A methionine on a helix of bacterial antibiotic biosynthesis monooxygenase, with three phenylalanines nearby, marks the hydrophobic site where a nanobody meets this target. All structures and outcomes described here come from computation, and none has been measured.

Target sequence: MSNALTWIVLMSVRDGELDNARTLMREMVESTQAEPGTLAYEWFLTEDSSTCHLYERYADSDAAMVHIGTFGQKYAERFMGCFEPTNVHVYGEPSAEARTALDEFDATYFGTFGGFFR

Starting nanobody: QVQLVESGGGLVQAGGSLRLSCTASGYILLVLADAWYRQAPGKERELVAAIDSDGSTKYADSVKGRFTISRDNTKNTVSLQMDSLKPEDTAVYYCNALRLKFVHSREVDFWGQGTQVTVSS

Here is the predicted structure of the unmutated complex.
Amino acid sequence: MSNALTWIVLMSVRDGELDNARTLMREMVESTQAEPGTLAYEWFLTEDSSTCHLYERYADSDAAMVHIGTFGQKYAERFMGCFEPTNVHVYGEPSAEARTALDEFDATYFGTFGGFFR
Amino acid sequence: QVQLVESGGGLVQAGGSLRLSCTASGYILLVLADAWYRQAPGKERELVAAIDSDGSTKYADSVKGRFTISRDNTKNTVSLQMDSLKPEDTAVYYCNALRLKFVHSREVDFWGQGTQVTVSS
């Protein structure tokens, strides 16, 4: 049973904010690369650039909390200026602390049903 | 969930001081504003002081120059320093937090349970 947490943030790009969103994404990617417990951090954009999905994977709940803390402290305000989140889907078994934090993102939780990753 | 916990209330003589604190338990994502309200017996709840995300402050006329609102983001704490207290400041004081929810960017108010401040003459 993996301790890993994975989530996807589904969001629209606000009108006129694509350049700001790109700049912010690059800054957040650079910051996140320094987090030893972040296993995946990938941003995906539709061809018309109106919809963005962010895929994240963390080694465990403690690693997730490091990223969430940095997001709240440094990036949350700019992020909400560039994007309108519509869903947050969390996969795995978050700790009580991580769940409390993810609830602030209005997360929907999916527990492990089966499968693997390498 | 965010819970707001007030402390620092009590009984004080006129001319004295009190410092109220409001600490948010749990994770706080986005702060739009924090505020202190008060409600005296037989009166409606009124705004006392507010501080927005920029640090800009607003005060009720009746407390200007005597009360100071401040925020410590590292402790998730909002404080109200109350100096030169008067009997008419006697009330239940409530902290209020206006937050932005992540999904759909909705504004949400949270309220504390209140703390009694009593100023004796």
């Amino acid at each position: 049973m993996s301790n890993a947490l994975t989530w996807i943030v589904l969001m629209s790009v606000r009108d006129g904010e694509l350049d700001n969103a790109r700049t912010l994404m690059r800054e957040m990617v650079e910051s996140t690369q320094a987090e030893p417990g972040t296993l995946a951090y990938e941003w995906f954009l539709t061809e018309d650039s109106s919809t963005c999905h962010l895929y994240e994977r963390y080694a465990d709940s403690d690693a997730a909390m490091v990223h969430i803390g940095t997001f709240g402290q440094k990036y949350a305000e700019r992020f909400m200026g560039c994007f309108e989140p519509t869903n947050v889907h969390v996969y795995g078994e978050p700790s009580a602390e991580a769940r409390t934090a993810l609830d602030e993102f209005d997360a929907t939780y999916f527990g492990t049903f089966g499968g693997f990753f390498r | 969930q965010v819970q707001l916990v007030e402390s620092g209330g009590g009984l004080v003589q006129a001319g004295g001081s009190l410092r109220l604190s409001c600490t948010a338990s749990g994770y706080i994502l986005l702060v739009l504003a924090d505020a202190w309200y008060r409600q005296a017996p037989g009166k409606e709840r009124e705004l006392v002081a507010a501080i927005d995300s920029d640090g800009s402050t607003k005060y009720a006329d009746s407390v200007k120059g005597r009360f100071t609102i401040s925020r410590d983001n590292t402790k998730n704490t909002v404080s109200l320093q109350m100096d030169s207290l008067k009997p008419e400041d006697t009330a239940v004081y409530y902290c209020n937090a206006l937050r932005l929810k992540f999904v759909h960017s909705r504004e949400v108010d949270f309220w504390g349970q209140g703390t009694q401040v009593t100023v004796s003459s």

Numbering runs sequentially along each chain rather than by an antibody scheme. Every mutation is made in the binder, on the running best.

## Variant 1: positions 30, 101 and 102

This variant has isoleucine in place of Leu30 in CDR1, with phenylalanine in place of Lys101 and methionine in place of Phe102 in CDR3. Leu30 rests against the target's Ala76, Glu77 and Met80, and Lys101 forms a salt bridge with its Asp106. Phe102 sits among the target's Val9, Phe71, Phe79, Met80, Pro85, Val88 and Phe105.

Bearing these mutations, the binder is predicted to bind about as strongly, and the starting design stays. Isoleucine keeps leucine's partners, Phe101 trades the salt bridge for contact with target Glu104, and methionine reaches less of the pocket. New hydrogen bonds from the binder's Tyr27 may offset the losses.

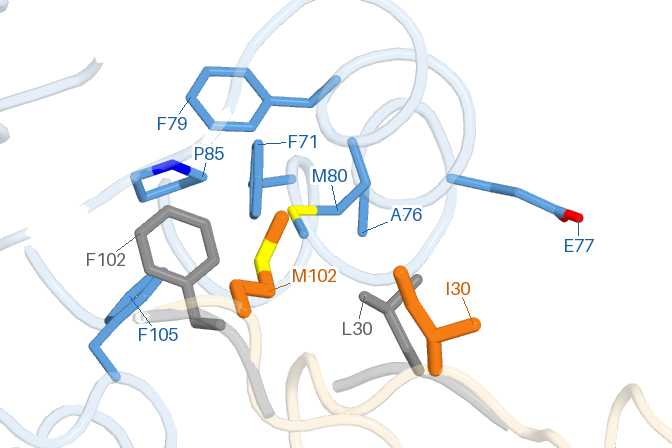
Methionine in place of Phe102 and isoleucine in place of Leu30 (old side chains gray, new orange) appear with target residues in blue, including Phe71, Ala76 and Met80. Dashes in these pictures mark polar contacts in a single prediction; the discussion ignores those that don't recur across predictions.

## Variant 2: position 105

Threonine goes in place of Ser105, a CDR3 residue hydrogen-bonded to target Arg14. Calculations indicate that the mutation is roughly neutral toward complex formation, and it is not kept. Threonine preserves the bond and adds contact with target Met80, apparently to little benefit.

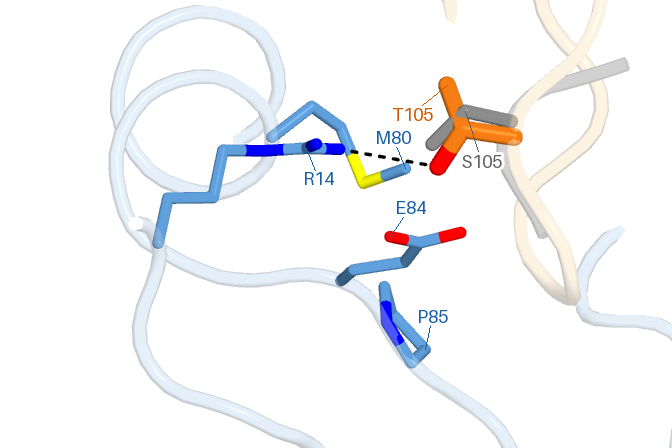
Threonine in place of Ser105 is shown with target Arg14 and Met80.

## Variant 3: positions 30, 103 and 105

Isoleucine in place of Leu30 returns, with histidine in place of both Val103 and Ser105. Leu30 touches the target's Met80 helix and Ser105 its Arg14. Val103 lies against target Thr86, Asn87 and Asp106, its backbone hydrogen-bonding to the last.

The computed verdict is strongly destabilizing for binding. No reliable pose emerges, but isoleucine was tolerated in variant 1, so the bulky histidines are the likelier cause.

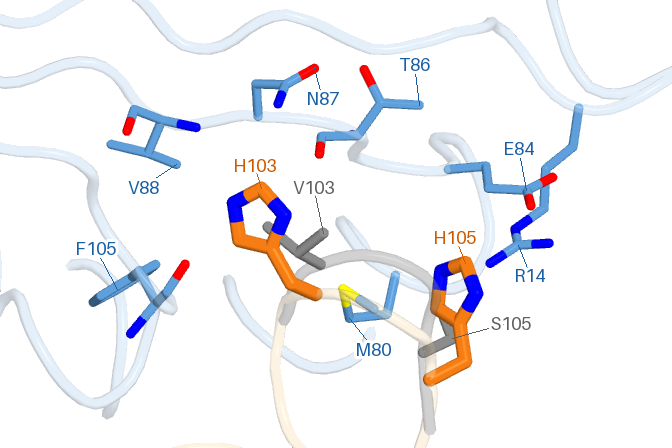
Histidines in place of Val103 and Ser105 are shown with target Arg14, Thr86 and Asn87.

## Variant 4: position 105

Aspartate in place of Ser105 puts a negative charge on the partner of target Arg14. Compared with the running best, it is predicted roughly to preserve affinity, and serine stays. Aspartate forms a salt bridge with that arginine but also approaches target Glu84, so attraction and repulsion may cancel.

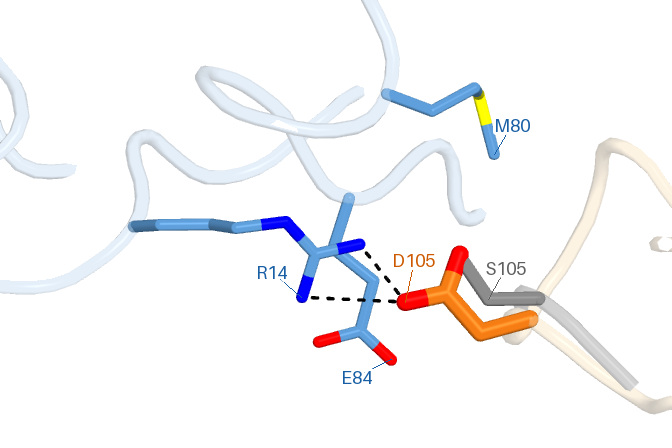
Aspartate in place of Ser105 is shown with target Arg14 and Glu84.

## Variant 5: positions 29 and 101

Lysine goes in place of Leu29, which touches target Phe71 and Phe105, and tyrosine in place of Lys101, the partner of target Asp106. Carrying both, the binder is impaired in predicted binding, and its pose is uncertain. A charge beside aromatic rings that leucine once covered could be responsible, as could removal of the salt bridge.

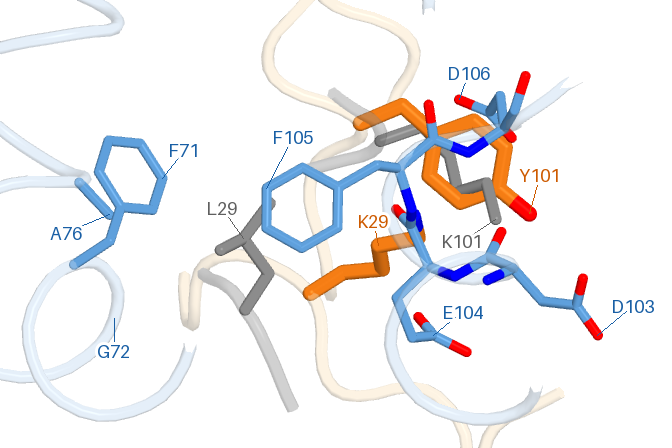
Lysine in place of Leu29 and tyrosine in place of Lys101 are overlaid on the earlier pose, with target Phe71, Phe105 and Asp106.

## Variant 6: position 34

Glutamate goes in place of Asp34, a CDR1 residue without lasting target contact. Benchmarked against the running best, the variant ranks higher for predicted binding and replaces it. Glutamate also stays off the target, but the binder's Arg99 gains a hydrogen bond to the backbone of target Glu104. The longer side chain may act indirectly by adjusting the loops.

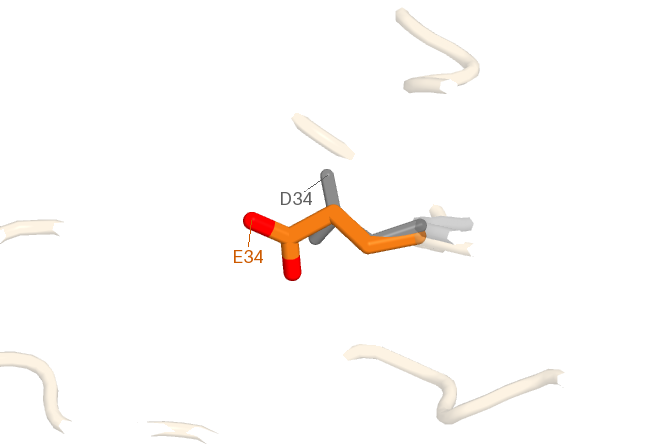
Glutamate in place of Asp34 is shown, with no target residue close enough to draw.

## Variant 7: position 58

Glutamate in place of Lys58 reverses a CDR2 charge that has no steady partner on the target. Bearing it, the binder has about the same predicted strength, and lysine stays. Glutamate finds no partner either, which probably explains the indifference.

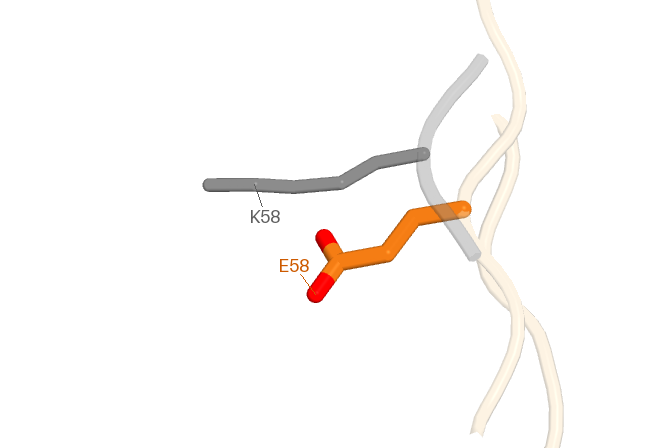
Glutamate in place of Lys58 is shown, with no target residue nearby.

## Variant 8: positions 27, 102 and 105

This variant has lysine in place of Tyr27, leucine in place of Phe102 and phenylalanine in place of Ser105. At this stage Tyr27 only grazes target Gly72 and Glu104, while Phe102 fills the pocket and Ser105 bonds to target Arg14.

Calculations indicate that the set strongly disfavors complex formation. The binder cannot be placed with confidence. An underfilled pocket and a missing hydroxyl are plausible causes, but no mutation can be singled out.

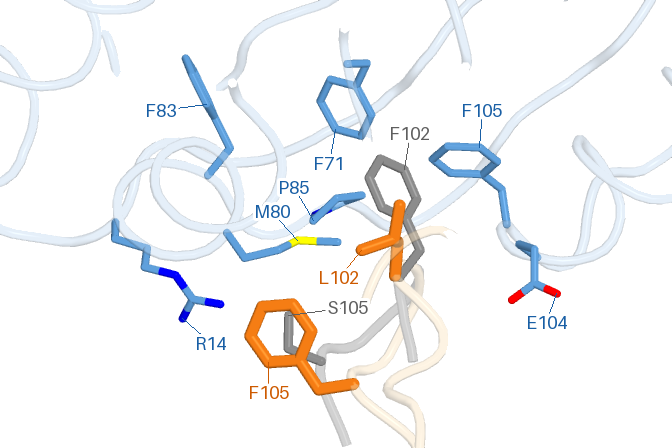
Leucine in place of Phe102 and phenylalanine in place of Ser105 are shown with target Arg14, Phe71 and Met80.

## Variant 9: position 31

Arginine goes in place of Val31, a CDR1 residue with no persistent target contact. The computed verdict is destabilizing for binding, so valine stays. Arginine makes no steady contact either, leaving the loss unexplained.

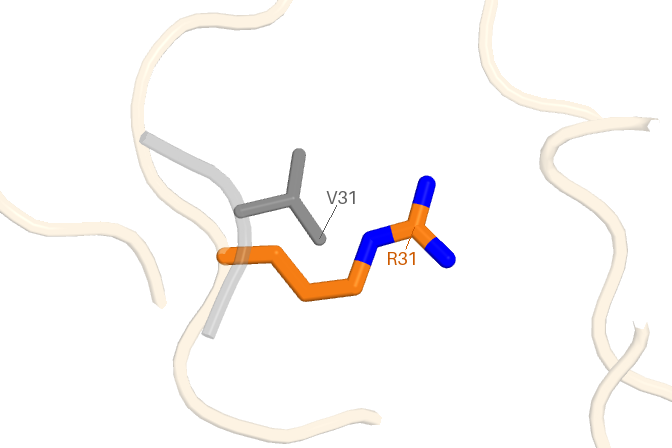
Arginine in place of Val31 is shown, with no target residue in range.

## Variant 10: positions 28 and 33

In CDR1, phenylalanine goes in place of Ile28, which just brushes target Glu104, and isoleucine in place of Ala33, which has no steady contact. The pair is predicted to enhance affinity and is carried forward.

Phe28 nestles against target Phe71, Ala76, Met80 and Phe105, and the backbones of binder Tyr27 and Phe28 hydrogen-bond to target Glu104. The binder's Leu29 loses contacts and its Arg99 loses its hydrogen bond. An aromatic ring covering the hydrophobic patch is the likely benefit, although Ile33, still off the target, may help indirectly.

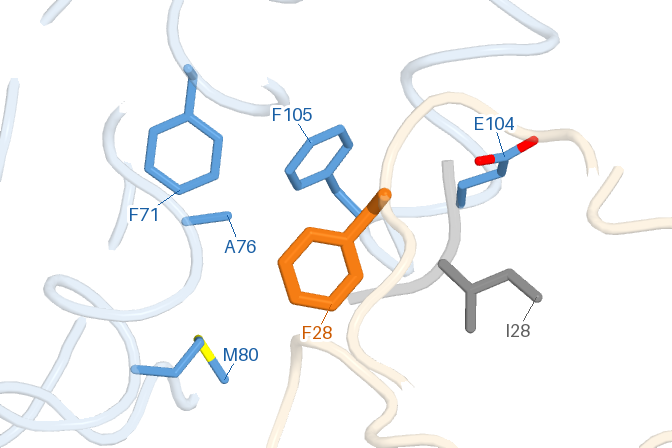
Phenylalanine in place of Ile28 is shown with target Phe71, Met80 and Phe105, the old binder overlaid on the new pose.

## Variant 11: position 105

Alanine in place of Ser105 removes the hydroxyl that bonds to target Arg14. Carrying it, the binder is impaired in predicted binding relative to the running best. Alanine only skims target Arg14, Met80 and Glu84, and CDR1 contacts shift. Serine, threonine and aspartate all engage the arginine, which suggests that a side-chain oxygen matters here.

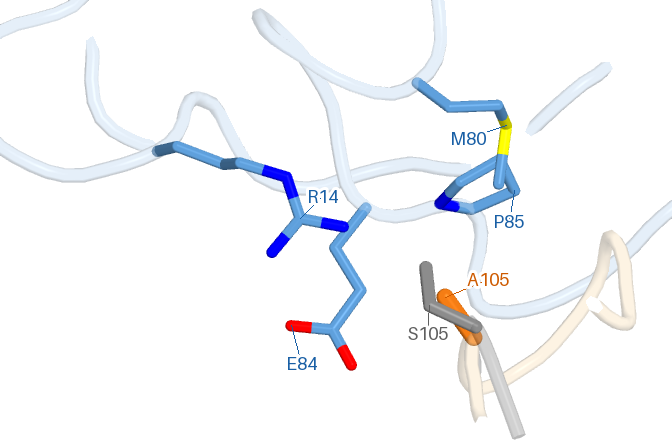
Alanine in place of Ser105 is shown with target Arg14, Met80 and Glu84.

## Variant 12: positions 27, 28 and 102

This variant has phenylalanine in place of Tyr27, lysine in place of Phe28 and valine in place of Phe102. Tyr27 touches target Met65, Ala101 and Glu104, while Phe28 and Phe102 share the hydrophobic site.

Against the running best, it ranks far lower for predicted binding. Phe27 touches target Ile68 and Ala101, Lys28 finds no steady partner, and Val102 reaches only target Met80, Pro85 and Phe105. Losing both rings from the site probably outweighs new salt bridges to target Glu104.

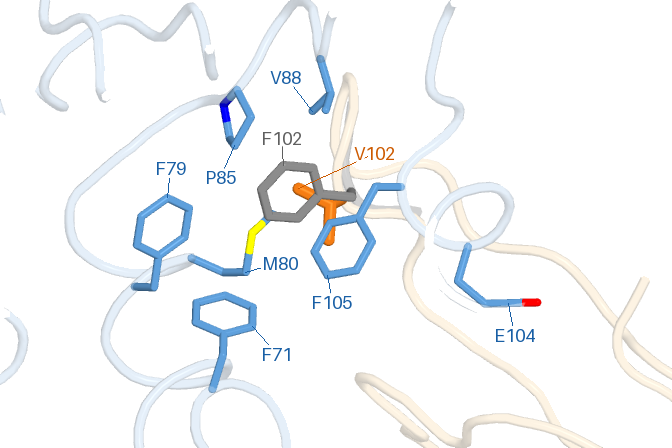
Valine in place of Phe102 is shown with target Phe71, Met80, Pro85 and Phe105.

## Variant 13: positions 52 and 99

Threonine goes in place of Asp52 in CDR2, and methionine in place of Arg99 in CDR3. Neither old residue steadily touches the target in the running best. Bearing both mutations, the binder is predicted to bind less strongly.

The new residues also lack contacts, but the binder's Leu29 takes over target Phe71 and Ala76 from Phe28. An indirect disturbance of CDR1 may be the cause.

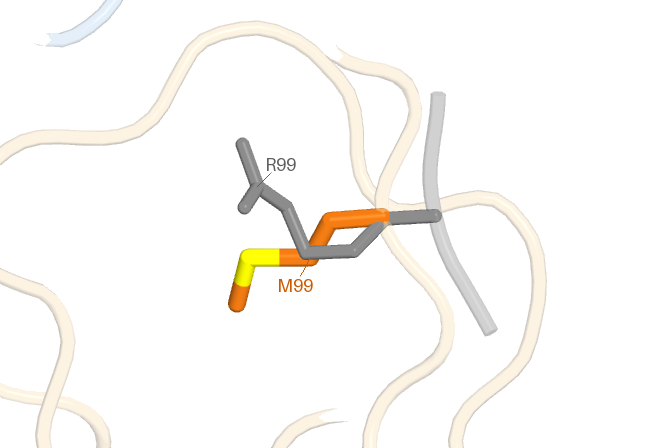
Methionine in place of Arg99 is shown, with no target residue nearby.

## Variant 14: positions 28 and 30

Isoleucine goes in place of Phe28, which covers the hydrophobic patch, and serine in place of Leu30, which touches target Ala76, Glu77 and Met80. Calculations indicate that the pair strongly disfavors complex formation. Ile28 holds no steady contact, and Ser30 scarcely reaches target Ala76 and Met80. CDR1 appears to lose much of its hydrophobic grip.

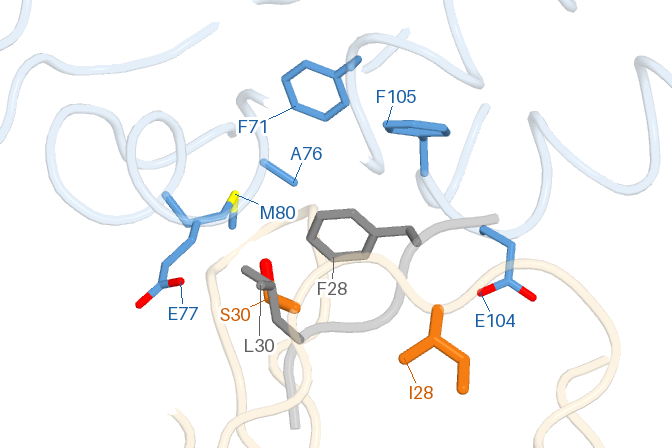
Isoleucine in place of Phe28 and serine in place of Leu30 are shown with target Phe71, Ala76 and Met80.

## Variant 15: position 31

Arginine in place of Val31 is tried again, now alongside Phe28 and Ile33, with valine still off the target. The computed verdict is strongly destabilizing for binding. Arginine gains no partner, the binder's Phe28 loses target Phe71 and Ala76, and its Tyr27 loses the backbone bond to target Glu104. The loop may be displaced.

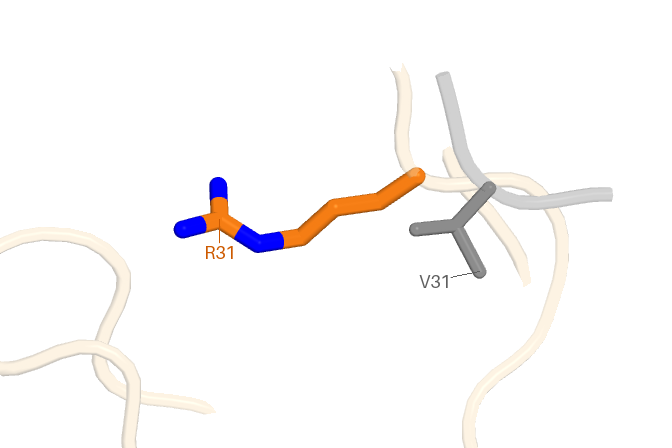
Arginine in place of Val31 is shown, with no target residue close enough to draw.

## Variant 16: positions 31, 52 and 99

This variant combines arginine in place of Val31, threonine in place of Asp52 and methionine in place of Arg99, all at positions without steady target contact. Benchmarked against the running best, it ranks higher for predicted binding and is kept.

None of the new residues holds the target, so contacts do not explain why mutations that lost in variants 13 and 15 succeed together. Perhaps Arg31 suits the binder's loops only once their other charges change.

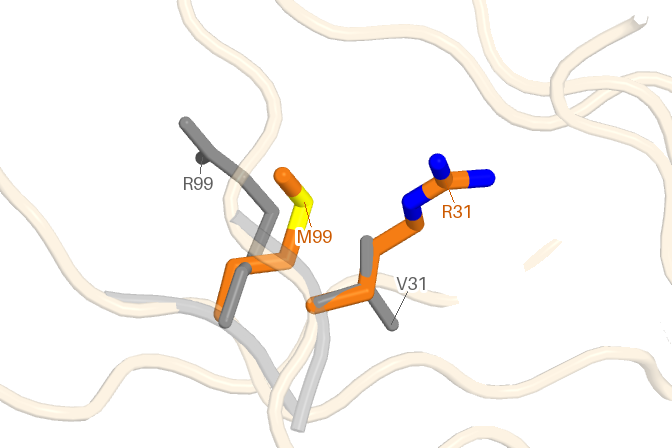
Methionine in place of Arg99 and arginine in place of Val31 are shown, with no target residue nearby.

## What this target wants

Variant 16 is the overall best, ranking far above the start in predicted binding. It carries Phe28, Arg31, Ile33, Glu34, Thr52 and Met99.

Final nanobody: QVQLVESGGGLVQAGGSLRLSCTASGYFLLRLIEAWYRQAPGKERELVAAITSDGSTKYADSVKGRFTISRDNTKNTVSLQMDSLKPEDTAVYYCNALMLKFVHSREVDFWGQGTQVTVSS

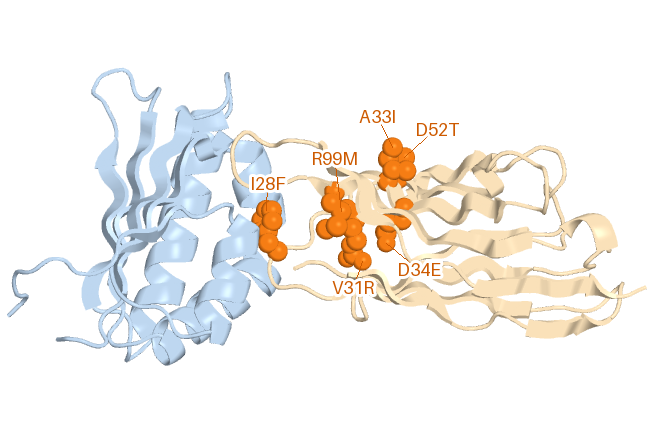
The final complex shows the target in pale blue and the binder in pale orange, with side chains that differ from the start as orange spheres.

The predictions favor large hydrophobic side chains around the target's Phe71, Met80 and Phe105. The binder supplies phenylalanine at 28 and 102 and leucine at 30 and 100, although methionine at 102 and isoleucine at 30 are tolerated in one combination.

At the rim, the favored design has a small oxygen-bearing side chain at binder position 105 for target Arg14. It also pairs binder Lys101 with target Asp106 and binder Tyr27 with target Glu97, while the binder's backbone hydrogen-bonds to target Pro85, Glu104 and Asp106.

The predictions disfavor alanine at binder position 105, along with combinations that put bulky rings there, lysine at 28 or 29, serine at 30, or leucine or valine at 102. Positions off the interface are best judged together, since arginine at 31 is favored only in the company of Thr52 and Met99.